The surface that the binder covers on this target, a DinB family protein from Actinomycetes, is part helix and part loop. It mixes aromatic and aliphatic side chains with charged ones, and includes a stretch rich in glycine and proline.

The target's sequence is: MASPGPVTRDLLETFDDVHSRTFACLDGLTDTEYLWEPVASCMTLRADTNGVFRADPRPAGDVRPAPFTTIAWRIWHIGADCLRGYGRFFEDESQSGDRHLWPGTATEGIQMLADDWSRFRNRVEALGDDRLLQPIGPRAGAYGHESYLLLALHALDEAAHHGAELGVLRDLYHHGFAA

The starting design, a 74-residue minibinder, is: SNFFEDLNASDEVIKMADSLEKAIKSGNIDEAKEIAKKVPPDGVYQISGALKYMYDKGYFTEEEYEELIKTLLQ

Backbone model:
């Protein structure tokens, strides 16, 4: 089995560092904390009449200040919104289904994030250096000329900064923040 | 981030881009036109980008590209 090329290796090592830091940050997350609203009117997960939880959609346009969110919403955003959504541009895509569906419990939400992360990581690993440097192609529309490397770097950027936001939210919760 | 904002395109539109590519690579420009007619308004930017990519790759003539874009836009 051949070793990954240096681009793939360094990219995946950085993904794995972000993964380790993010999931360490989520250790011990309770359902109360998962759905904690730091301020009024947060974007969050909401149950329908059947008890199925769905993430609130992002507001239309460029609303400022951006609405605040629960930890649950940000976990969904990293997982289904970003990592699963970007996964659709790989050749071996599976049917994604409704990307707003998300678990209402911390344990299940963390597991689904881990699954979305693993699937995206595996797709990047399977490409290898040569394919990473190639255009994504027509399924990426206006970004069709951009490389899979740029897509992967964008996914890393989203995961890293939203992962850091989870840390800040947990620190606020554990220090007794109340707006 | 402003990168890949149109990556939020619906699964339907992404699937249409795949079908369009398949039709064009097989030389079936009439099928490609039929797909372009069905693109919803919120998919037009995604599909016009797909067509530009394929044109830049030499998959069809400038006349065919202009016809496909015209069909996409009505």
């Amino acid at each position: 089995m051949a070793s990954p090329g240096p681009v793939t290796r360094d990219l995946l090592e950085t993904f794995d560092d972000v993964h380790s830091r993010t999931f360490a940050c989520l250790d011990g997350l309770t359902d109360t904390e998962y759905l904690w609203e730091p301020v009024a009117s947060c974007m969050t997960l909401r149950a329908d009449t059947n008890g199925v939880f769905r993430a609130d959609p992002r507001p239309a346009g460029d609303v400022r200040p951006a609405p605040f969110t629960t930890i649950a919403w940000r976990i969904w955003h990293i997982g289904a919104d970003c990592l699963r959504g970007y996964g659709r541009f790989f050749e071996d895509e599976s049917q994604s289904g409704d990307r707003h569906l998300w678990p209402g419990t911390a344990t299940e939400g963390i597991q689904m994030l881990a699954d979305d992360w693993s699937r995206f990581r595996n797709r990047v690993e399977a490409l290898g250096d040569d394919r990473l440097l190639q255009p994504i192609g027509p399924r990426a529309g206006a970004y069709g000329h951009e490389s899979y490397l740029l897509l992967a770097l964008h996914a890393l950027d989203e995961a890293a900064h939203h992962g850091a936001e989870l840390g800040v939210l947990r620190d606020l919760y554990h220090h007794g923040f109340a707006a | 981030s402003n990168f890949f904002e149109d990556l939020n395109a619906s699964d339907e539109v992404i699937k249409m881009a795949d079908s369009l590519e398949k039709a064009i690579k097989s030389g079936n420009i009439d099928e490609a036109k039929e797909i372009a007619k069905k693109v919803p308004p919120d998919g037009v930017y995604q599909i016009s980008g797909a067509l530009k990519y394929m044109y830049d790759k030499g998959y069809f003539t400038e006349e065919e590209y202009e016809e496909l874009i015209k069909t996409l836009l009505q």

All structures and effects on binding here are calculated, and only experiments could confirm them.

The binder meets the target through its N-terminal loop and its first and third helices. Each round makes one or two replacements in the incumbent, the best design so far, and is judged against it.

Round one changes Gln46 to Asp and Ala50 to His in the binder's third helix. Gln46 hydrogen-bonds to the backbone of target Arg139 and rests on Gly141, while Ala50 lies against target Pro138. Predicted affinity decreases sharply, and the incumbent stays. No reliable pose emerges. The shorter, charged Asp may miss the backbone, or His may crowd the proline.

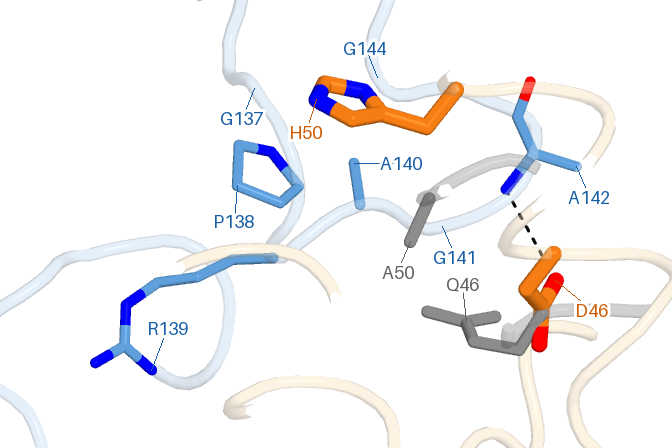
Gln46 to Asp and Ala50 to His near target Pro138, Arg139 and Gly141, with old side chains gray, new ones orange and target residues blue. Each close-up shows one of several predicted models, with close polar atoms joined by dashes; some don't hold up in repeat predictions, and the text doesn't count them.

Round two changes Leu7 to Val and Asn8 to Trp in the N-terminal loop. Leu7 packs against target Phe89, and Asn8 only grazes target Arg58 and Arg88. The pair decreases predicted affinity and is dropped. The binder's placement becomes uncertain, so lost reach at position 7 and added bulk at 8 both remain possible causes.

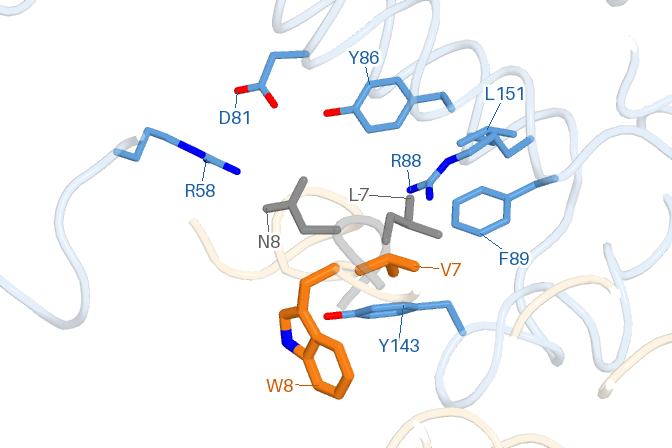
Leu7 to Val and Asn8 to Trp, with target Arg58, Arg88 and Phe89.

Round three changes Ala9 to Val, at a loop position whose backbone hydrogen-bonds to target Arg88. Predicted affinity increases, and Val9 is carried forward. The bond persists, and binder Ile14 and Ala17 now pack against target Arg139. Valine adds no contact of its own, so it may act indirectly, its branched side chain restricting the loop's shape.

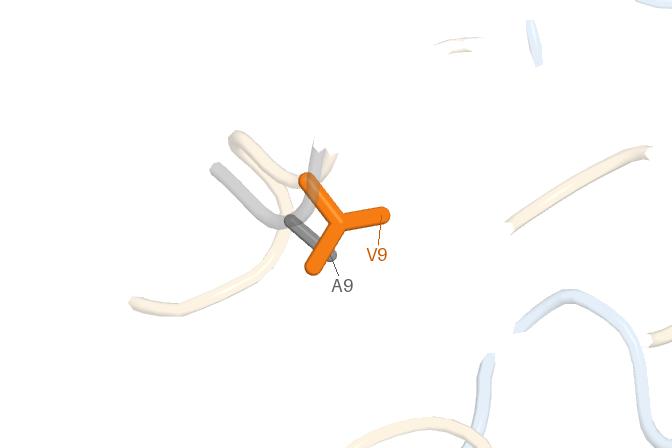
Ala9 to Val, with no target residue close enough to be drawn.

Round four combines Ser1 to Tyr with Gly49 to Leu. The terminal Ser1 hydrogen-bonds to target His154, and Gly49, in the third helix, brushes target Gly141 and Ala142. A large decrease in predicted affinity rules the pair out. There is no dependable pose to inspect, but leucine may not fit where a glycine lies so near the target.

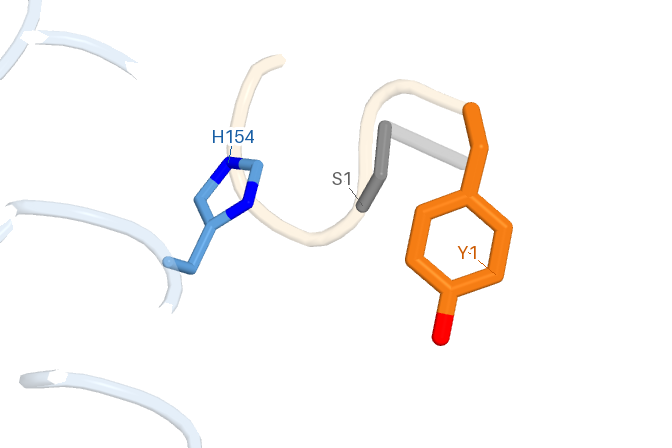
Ser1 to Tyr beside target His154.

Round five changes Gln46 to Leu and Asp56 to Pro. Gln46 still bonds to the backbone of target Arg139, and Asp56, also in the third helix, packs against and hydrogen-bonds to target His145. Predicted affinity decreases steeply, and neither is kept. Leu46 touches target Gly141 but cannot make the hydrogen bond, and Pro56 has no lasting contact. Binder Leu7 also loses its backbone bond to target Arg88. The missing bonds probably matter, and proline may distort the helix.

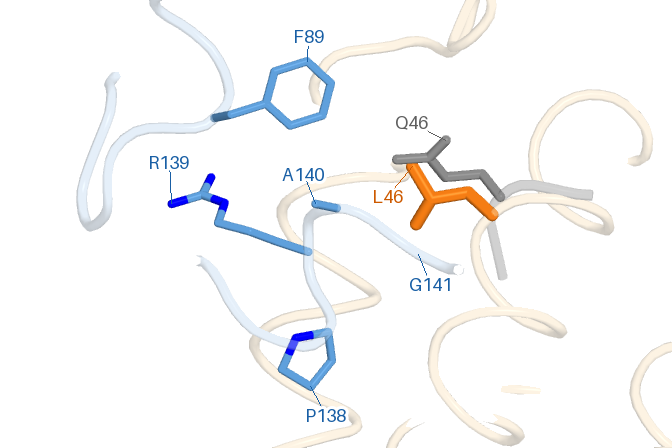
Gln46 to Leu, with target Arg139, Ala140 and Gly141.

Round six changes Ile14 to Ala and Tyr53 to Phe. From the first helix, Ile14 touches target Arg88, Phe89 and Arg139; from the third, Tyr53 covers target Pro135, Gly137, Pro138, Gly144 and His145. The result is a large decrease in predicted affinity, so the incumbent holds. No trustworthy pose is found. Alanine gives up much nonpolar surface and phenylalanine a hydroxyl, and either loss could be responsible.

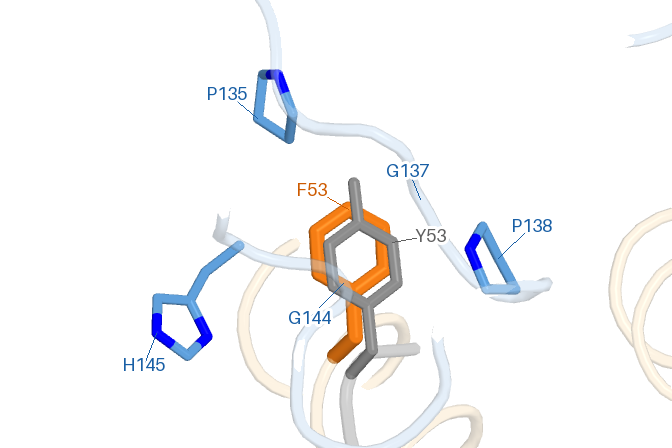
Tyr53 to Phe, with target Pro135, Pro138 and His145.

Round seven pairs Asp18 to Thr with Met54 to Glu. Asp18, in the first helix, forms a salt bridge with target Arg139, while Met54, in the third, leans on target Pro138. Predicted affinity decreases greatly, and both are discarded. The pose is unresolved, though removing a charge partner from the arginine and putting a charge beside the nonpolar proline could each be costly.

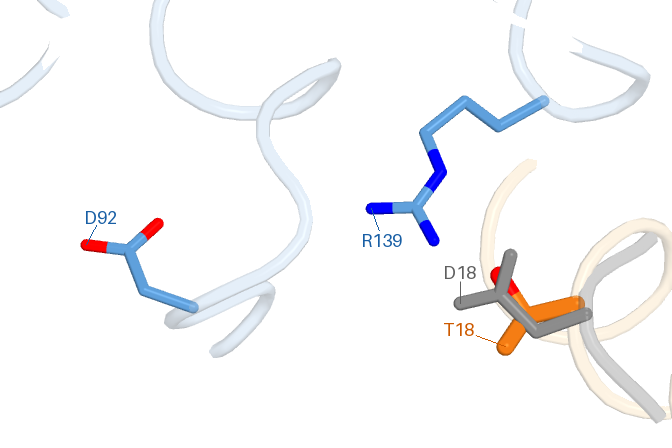
Asp18 to Thr, with target Asp92 and Arg139.

Round eight changes two loop residues, Asn8 to Leu and Tyr59 to Trp. Asn8 skims target Arg88 and Arg99, and Tyr59 has no persistent contact. Together they increase predicted affinity and join the incumbent. Leu8 settles on target Gly85 and Tyr86, and Trp59 reaches target Pro138. Binder Glu5 gains a salt bridge to target Arg58, while some packing elsewhere lapses. Both new side chains plausibly bury more nonpolar surface, but their shares cannot be separated.

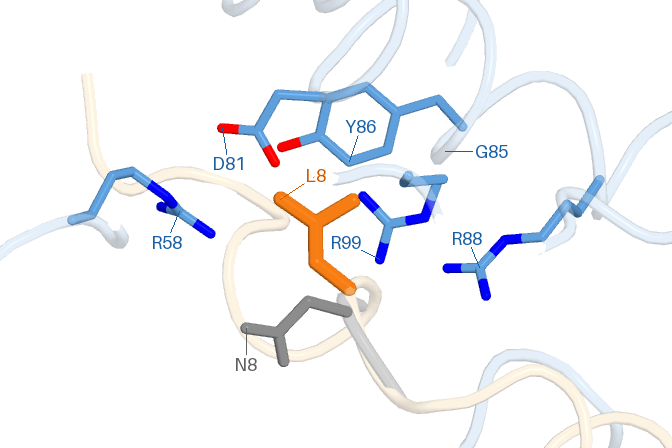
Asn8 to Leu, with target Gly85, Tyr86 and Arg88.

Round nine changes Ser1 to His and Met54 to Ile. Ser1 by now has no regular partner, and Met54 still lies on target Pro138. Predicted affinity decreases, leaving the incumbent in place. His1 finds no partner either. Ile54 keeps the proline contact, but binder Trp59 loses it, and binder Asp11 leaves target Gln95. The branched isoleucine may disturb packing around the proline.

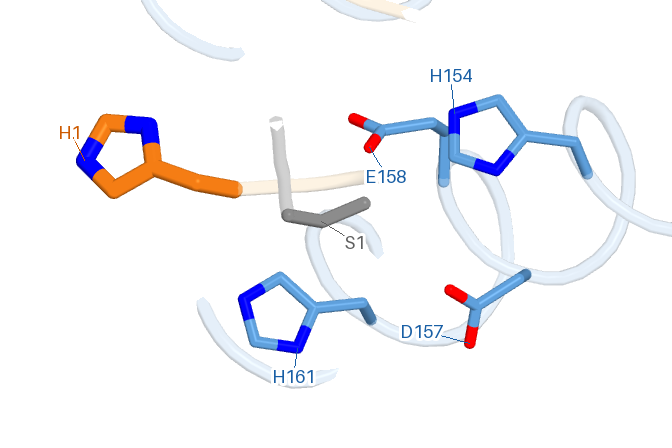
Ser1 to His, with target His154 and Glu158.

Round ten changes Phe4 to Leu. This loop residue nestles among target Tyr86, Tyr143, Glu146, Leu150, Leu151 and His154. Predicted affinity is essentially unchanged, and Phe4 stays. Leu4 holds on to only Tyr143 and His154, which suggests that a smaller hydrophobic side chain can suffice here.

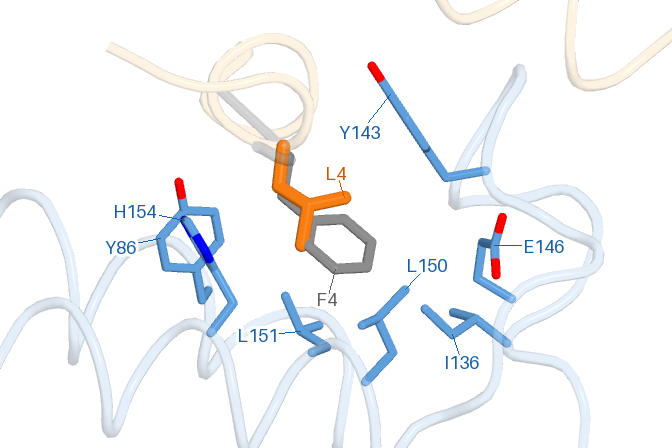
Phe4 to Leu, with target Tyr86, Tyr143, Leu150 and His154.

Round eleven changes Leu7 to Val alone. In this incumbent, Leu7 contacts target Tyr86, Phe89, Ala140, Tyr143 and Leu151, and its backbone bonds to Arg88. Predicted affinity decreases by a wide margin, so leucine remains. Val7 keeps Phe89, Ala140 and Tyr143 but loses Tyr86, Leu151 and the backbone bond. Valine seems too short for this pocket, which may also account for round two.

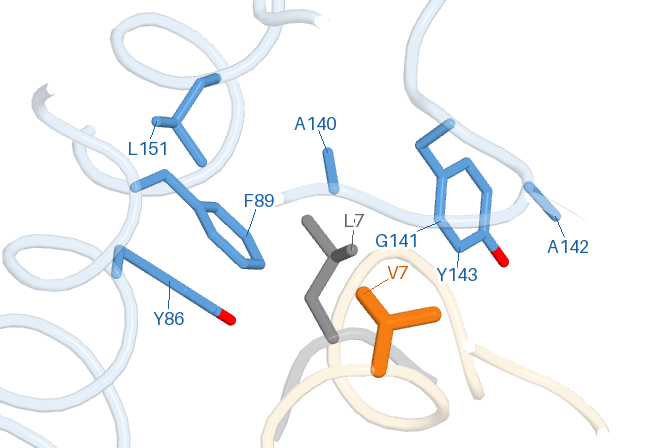
Leu7 to Val, with target Tyr86, Phe89, Tyr143 and Leu151.

Round twelve brings Asn2 to Lys and Gln46 to His. Asn2, in the loop, makes no stable contact, while Gln46 touches target Gly141 and bonds to the backbone of Arg139. Predicted affinity increases, and both replacements are adopted. Lys2 merely brushes target Tyr143 and His154. His46 preserves the glutamine's contacts and adds packing on target Phe89 and Ala140. Unlike Asp or Leu, histidine offers both a hydrogen-bond donor and a flat ring, a likely advantage, although Lys2 may contribute.

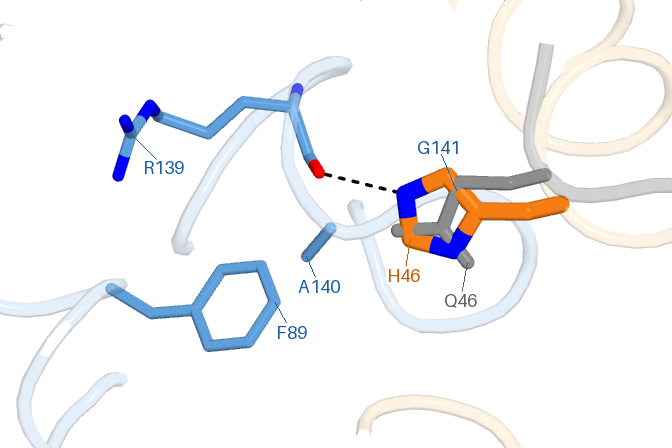
Gln46 to His, with target Phe89, Arg139, Ala140 and Gly141.

Round thirteen changes Glu5 to Val and Ala50 to Pro. Glu5 here only just touches target Tyr86, and Ala50 sits on target Pro138. The decrease in predicted affinity is large, and the pair is set aside. No convincing pose forms. Proline lacks the amide hydrogen that a helix needs, making it the likelier cause, though Val5 is not cleared.

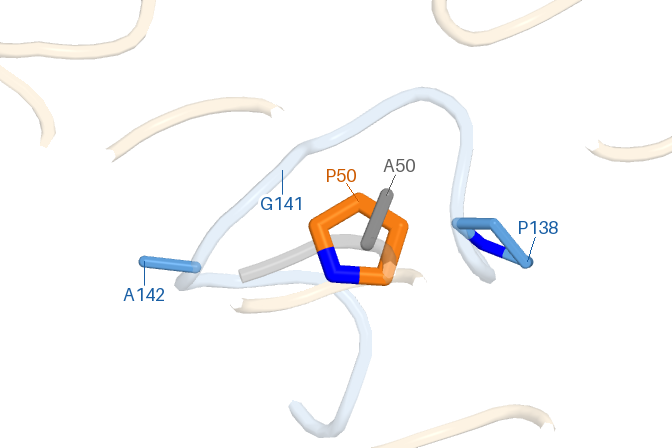
Ala50 to Pro, with target Pro138, Gly141 and Ala142.

Round fourteen changes Ser1 to Gly and Ala50 to Ser. Ser1 has no steady partner, and Ala50 again faces target Pro138. Predicted affinity barely moves, and the incumbent is retained. The backbone of Gly1 bonds to target His154, while Ser50 packs on Pro138 and bonds to its backbone. These bonds may only offset those given up with water. Set beside His and Pro, serine suggests that position 50 suits a small residue that leaves the helix intact.

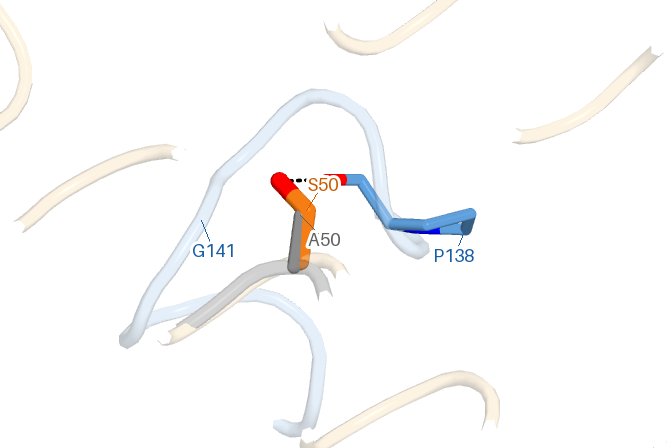
Ala50 to Ser, with target Pro138 and Gly141.

Round fifteen changes Phe4 to Glu, at the patch that includes target Tyr86, Tyr143, Leu150 and Leu151. This decreases predicted affinity and is not kept. Glu4 abandons the packing and lies near the like charge of target Glu158, while binder Leu7 and Leu8 lose some contacts. Since leucine is tolerated, the site apparently needs nonpolar character more than a ring.

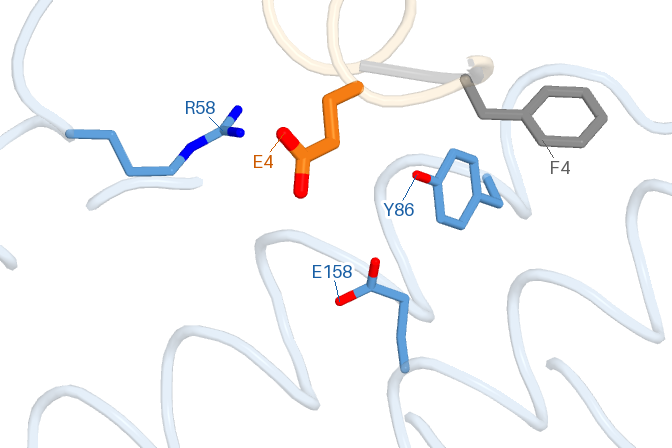
Phe4 to Glu, with the old binder laid onto the new pose, and target Arg58, Tyr86 and Glu158.

Round sixteen changes Phe3 to Asn. In the loop, Phe3 packs against target Leu150, and its backbone bonds to target Tyr143. An increase in predicted affinity makes this the new incumbent. Asn3 keeps the backbone bond, and binder Lys2 now packs on target Leu150 and Glu146, forming a salt bridge with the latter. Removing the ring probably frees room for the lysine.

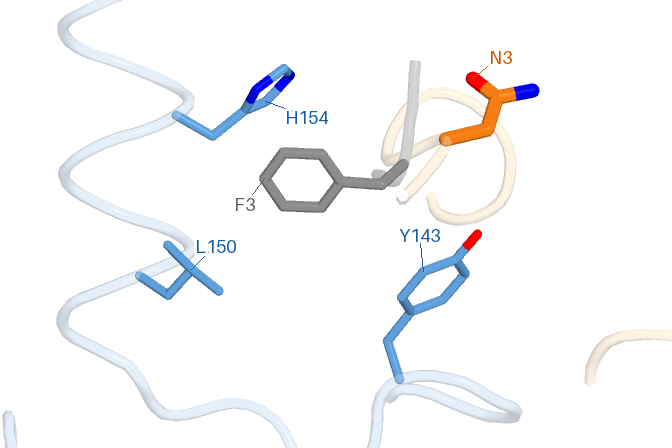
Phe3 to Asn, with target Tyr143, Leu150 and His154.

Round seventeen changes Glu5 to Ser, where the glutamate now forms a salt bridge with target Arg58. Predicted affinity holds about level, and Glu5 stays. Ser5 gives up the bridge, and its backbone bonds to target Tyr86. The bridge may be worth little, or the new bond may compensate.

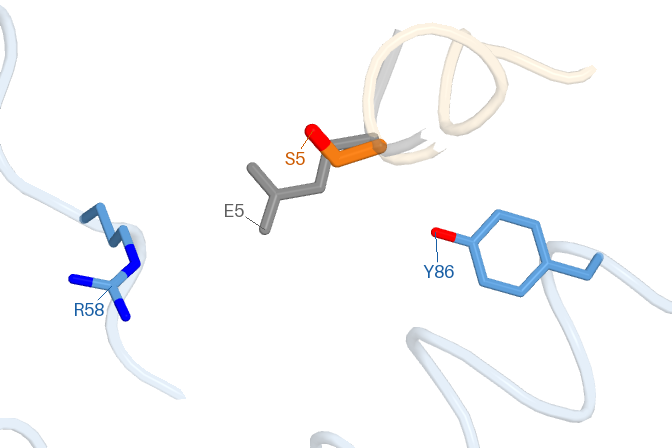
Glu5 to Ser, with target Arg58 and Tyr86.

Round eighteen changes Asp11 to Phe and Lys15 to Ser in the first helix. Asp11 forms a salt bridge with target Arg88 and hydrogen-bonds to target Ser96 and the backbones of Ser96 and Gly97; Lys15 grazes target Ser94. Predicted affinity decreases, and the incumbent stands. Phe11 rests on target Ser94, Gln95 and Ser96, and Ser15 has no lasting contact. A nonpolar ring cannot supply the aspartate's polar bonds, which is the probable cost.

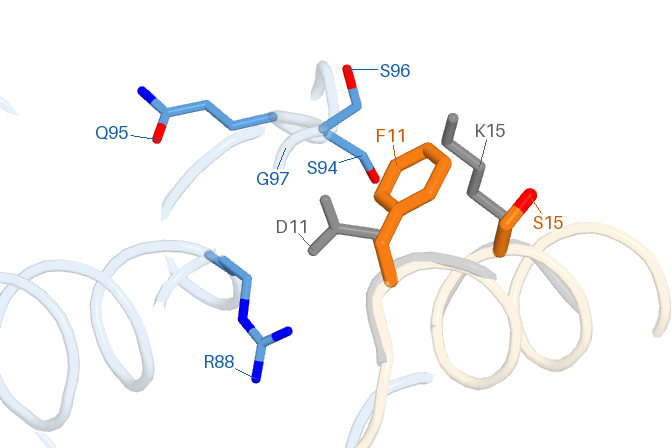
Asp11 to Phe and Lys15 to Ser, with target Arg88, Ser94, Ser96 and Gly97.

The best design is the one from round sixteen, carrying Asn2 to Lys, Phe3 to Asn, Asn8 to Leu, Ala9 to Val, Gln46 to His and Tyr59 to Trp. Its predicted affinity is far above that of the start, and its interface is modelled with confidence.

Its sequence is: SKNFEDLLVSDEVIKMADSLEKAIKSGNIDEAKEIAKKVPPDGVYHISGALKYMYDKGWFTEEEYEELIKTLLQ

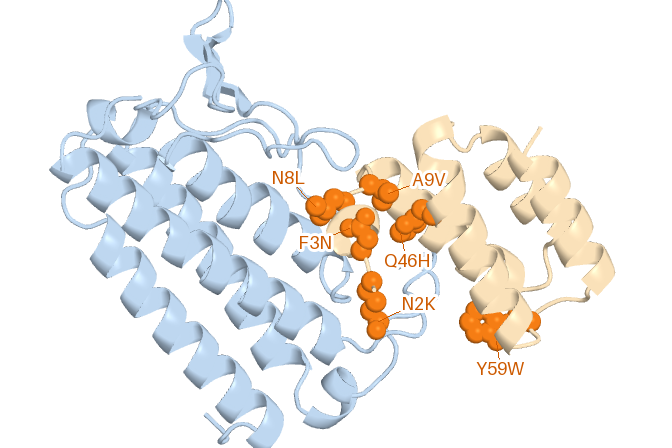
The whole final complex, with the target pale blue, the binder pale orange and side chains that differ from the start as orange spheres.

Against this target, the predictions favor a hydrophobic N-terminal loop over target Tyr86, Phe89, Tyr143 and Leu151. Binder position 7 has the clearest requirement, leucine over valine, while position 4 accepts Phe or Leu. Val9 helps, as does Asn3, apparently by letting Lys2 reach target Glu146. Positions 1 and 5 appear more flexible.

The other preferences rest on paired replacements and are less certain. They are Leu8 on target Tyr86, Asp11 and Asp18 opposite target Arg88 and Arg139, and Ile14 against Arg88 and Phe89. Binder position 46 seems to need a donor that reaches the backbone of target Arg139, with histidine adding packing. Around target Pro138, the favored arrangement is Ala or Ser at 50, flanked by Tyr53, Met54 and Trp59.

The predictions argue against a shorter side chain at 7 or a negative charge at 4 and, more tentatively, against bulk at 49 or 50, proline in the third helix, and loss of the aspartates that face the target's arginines.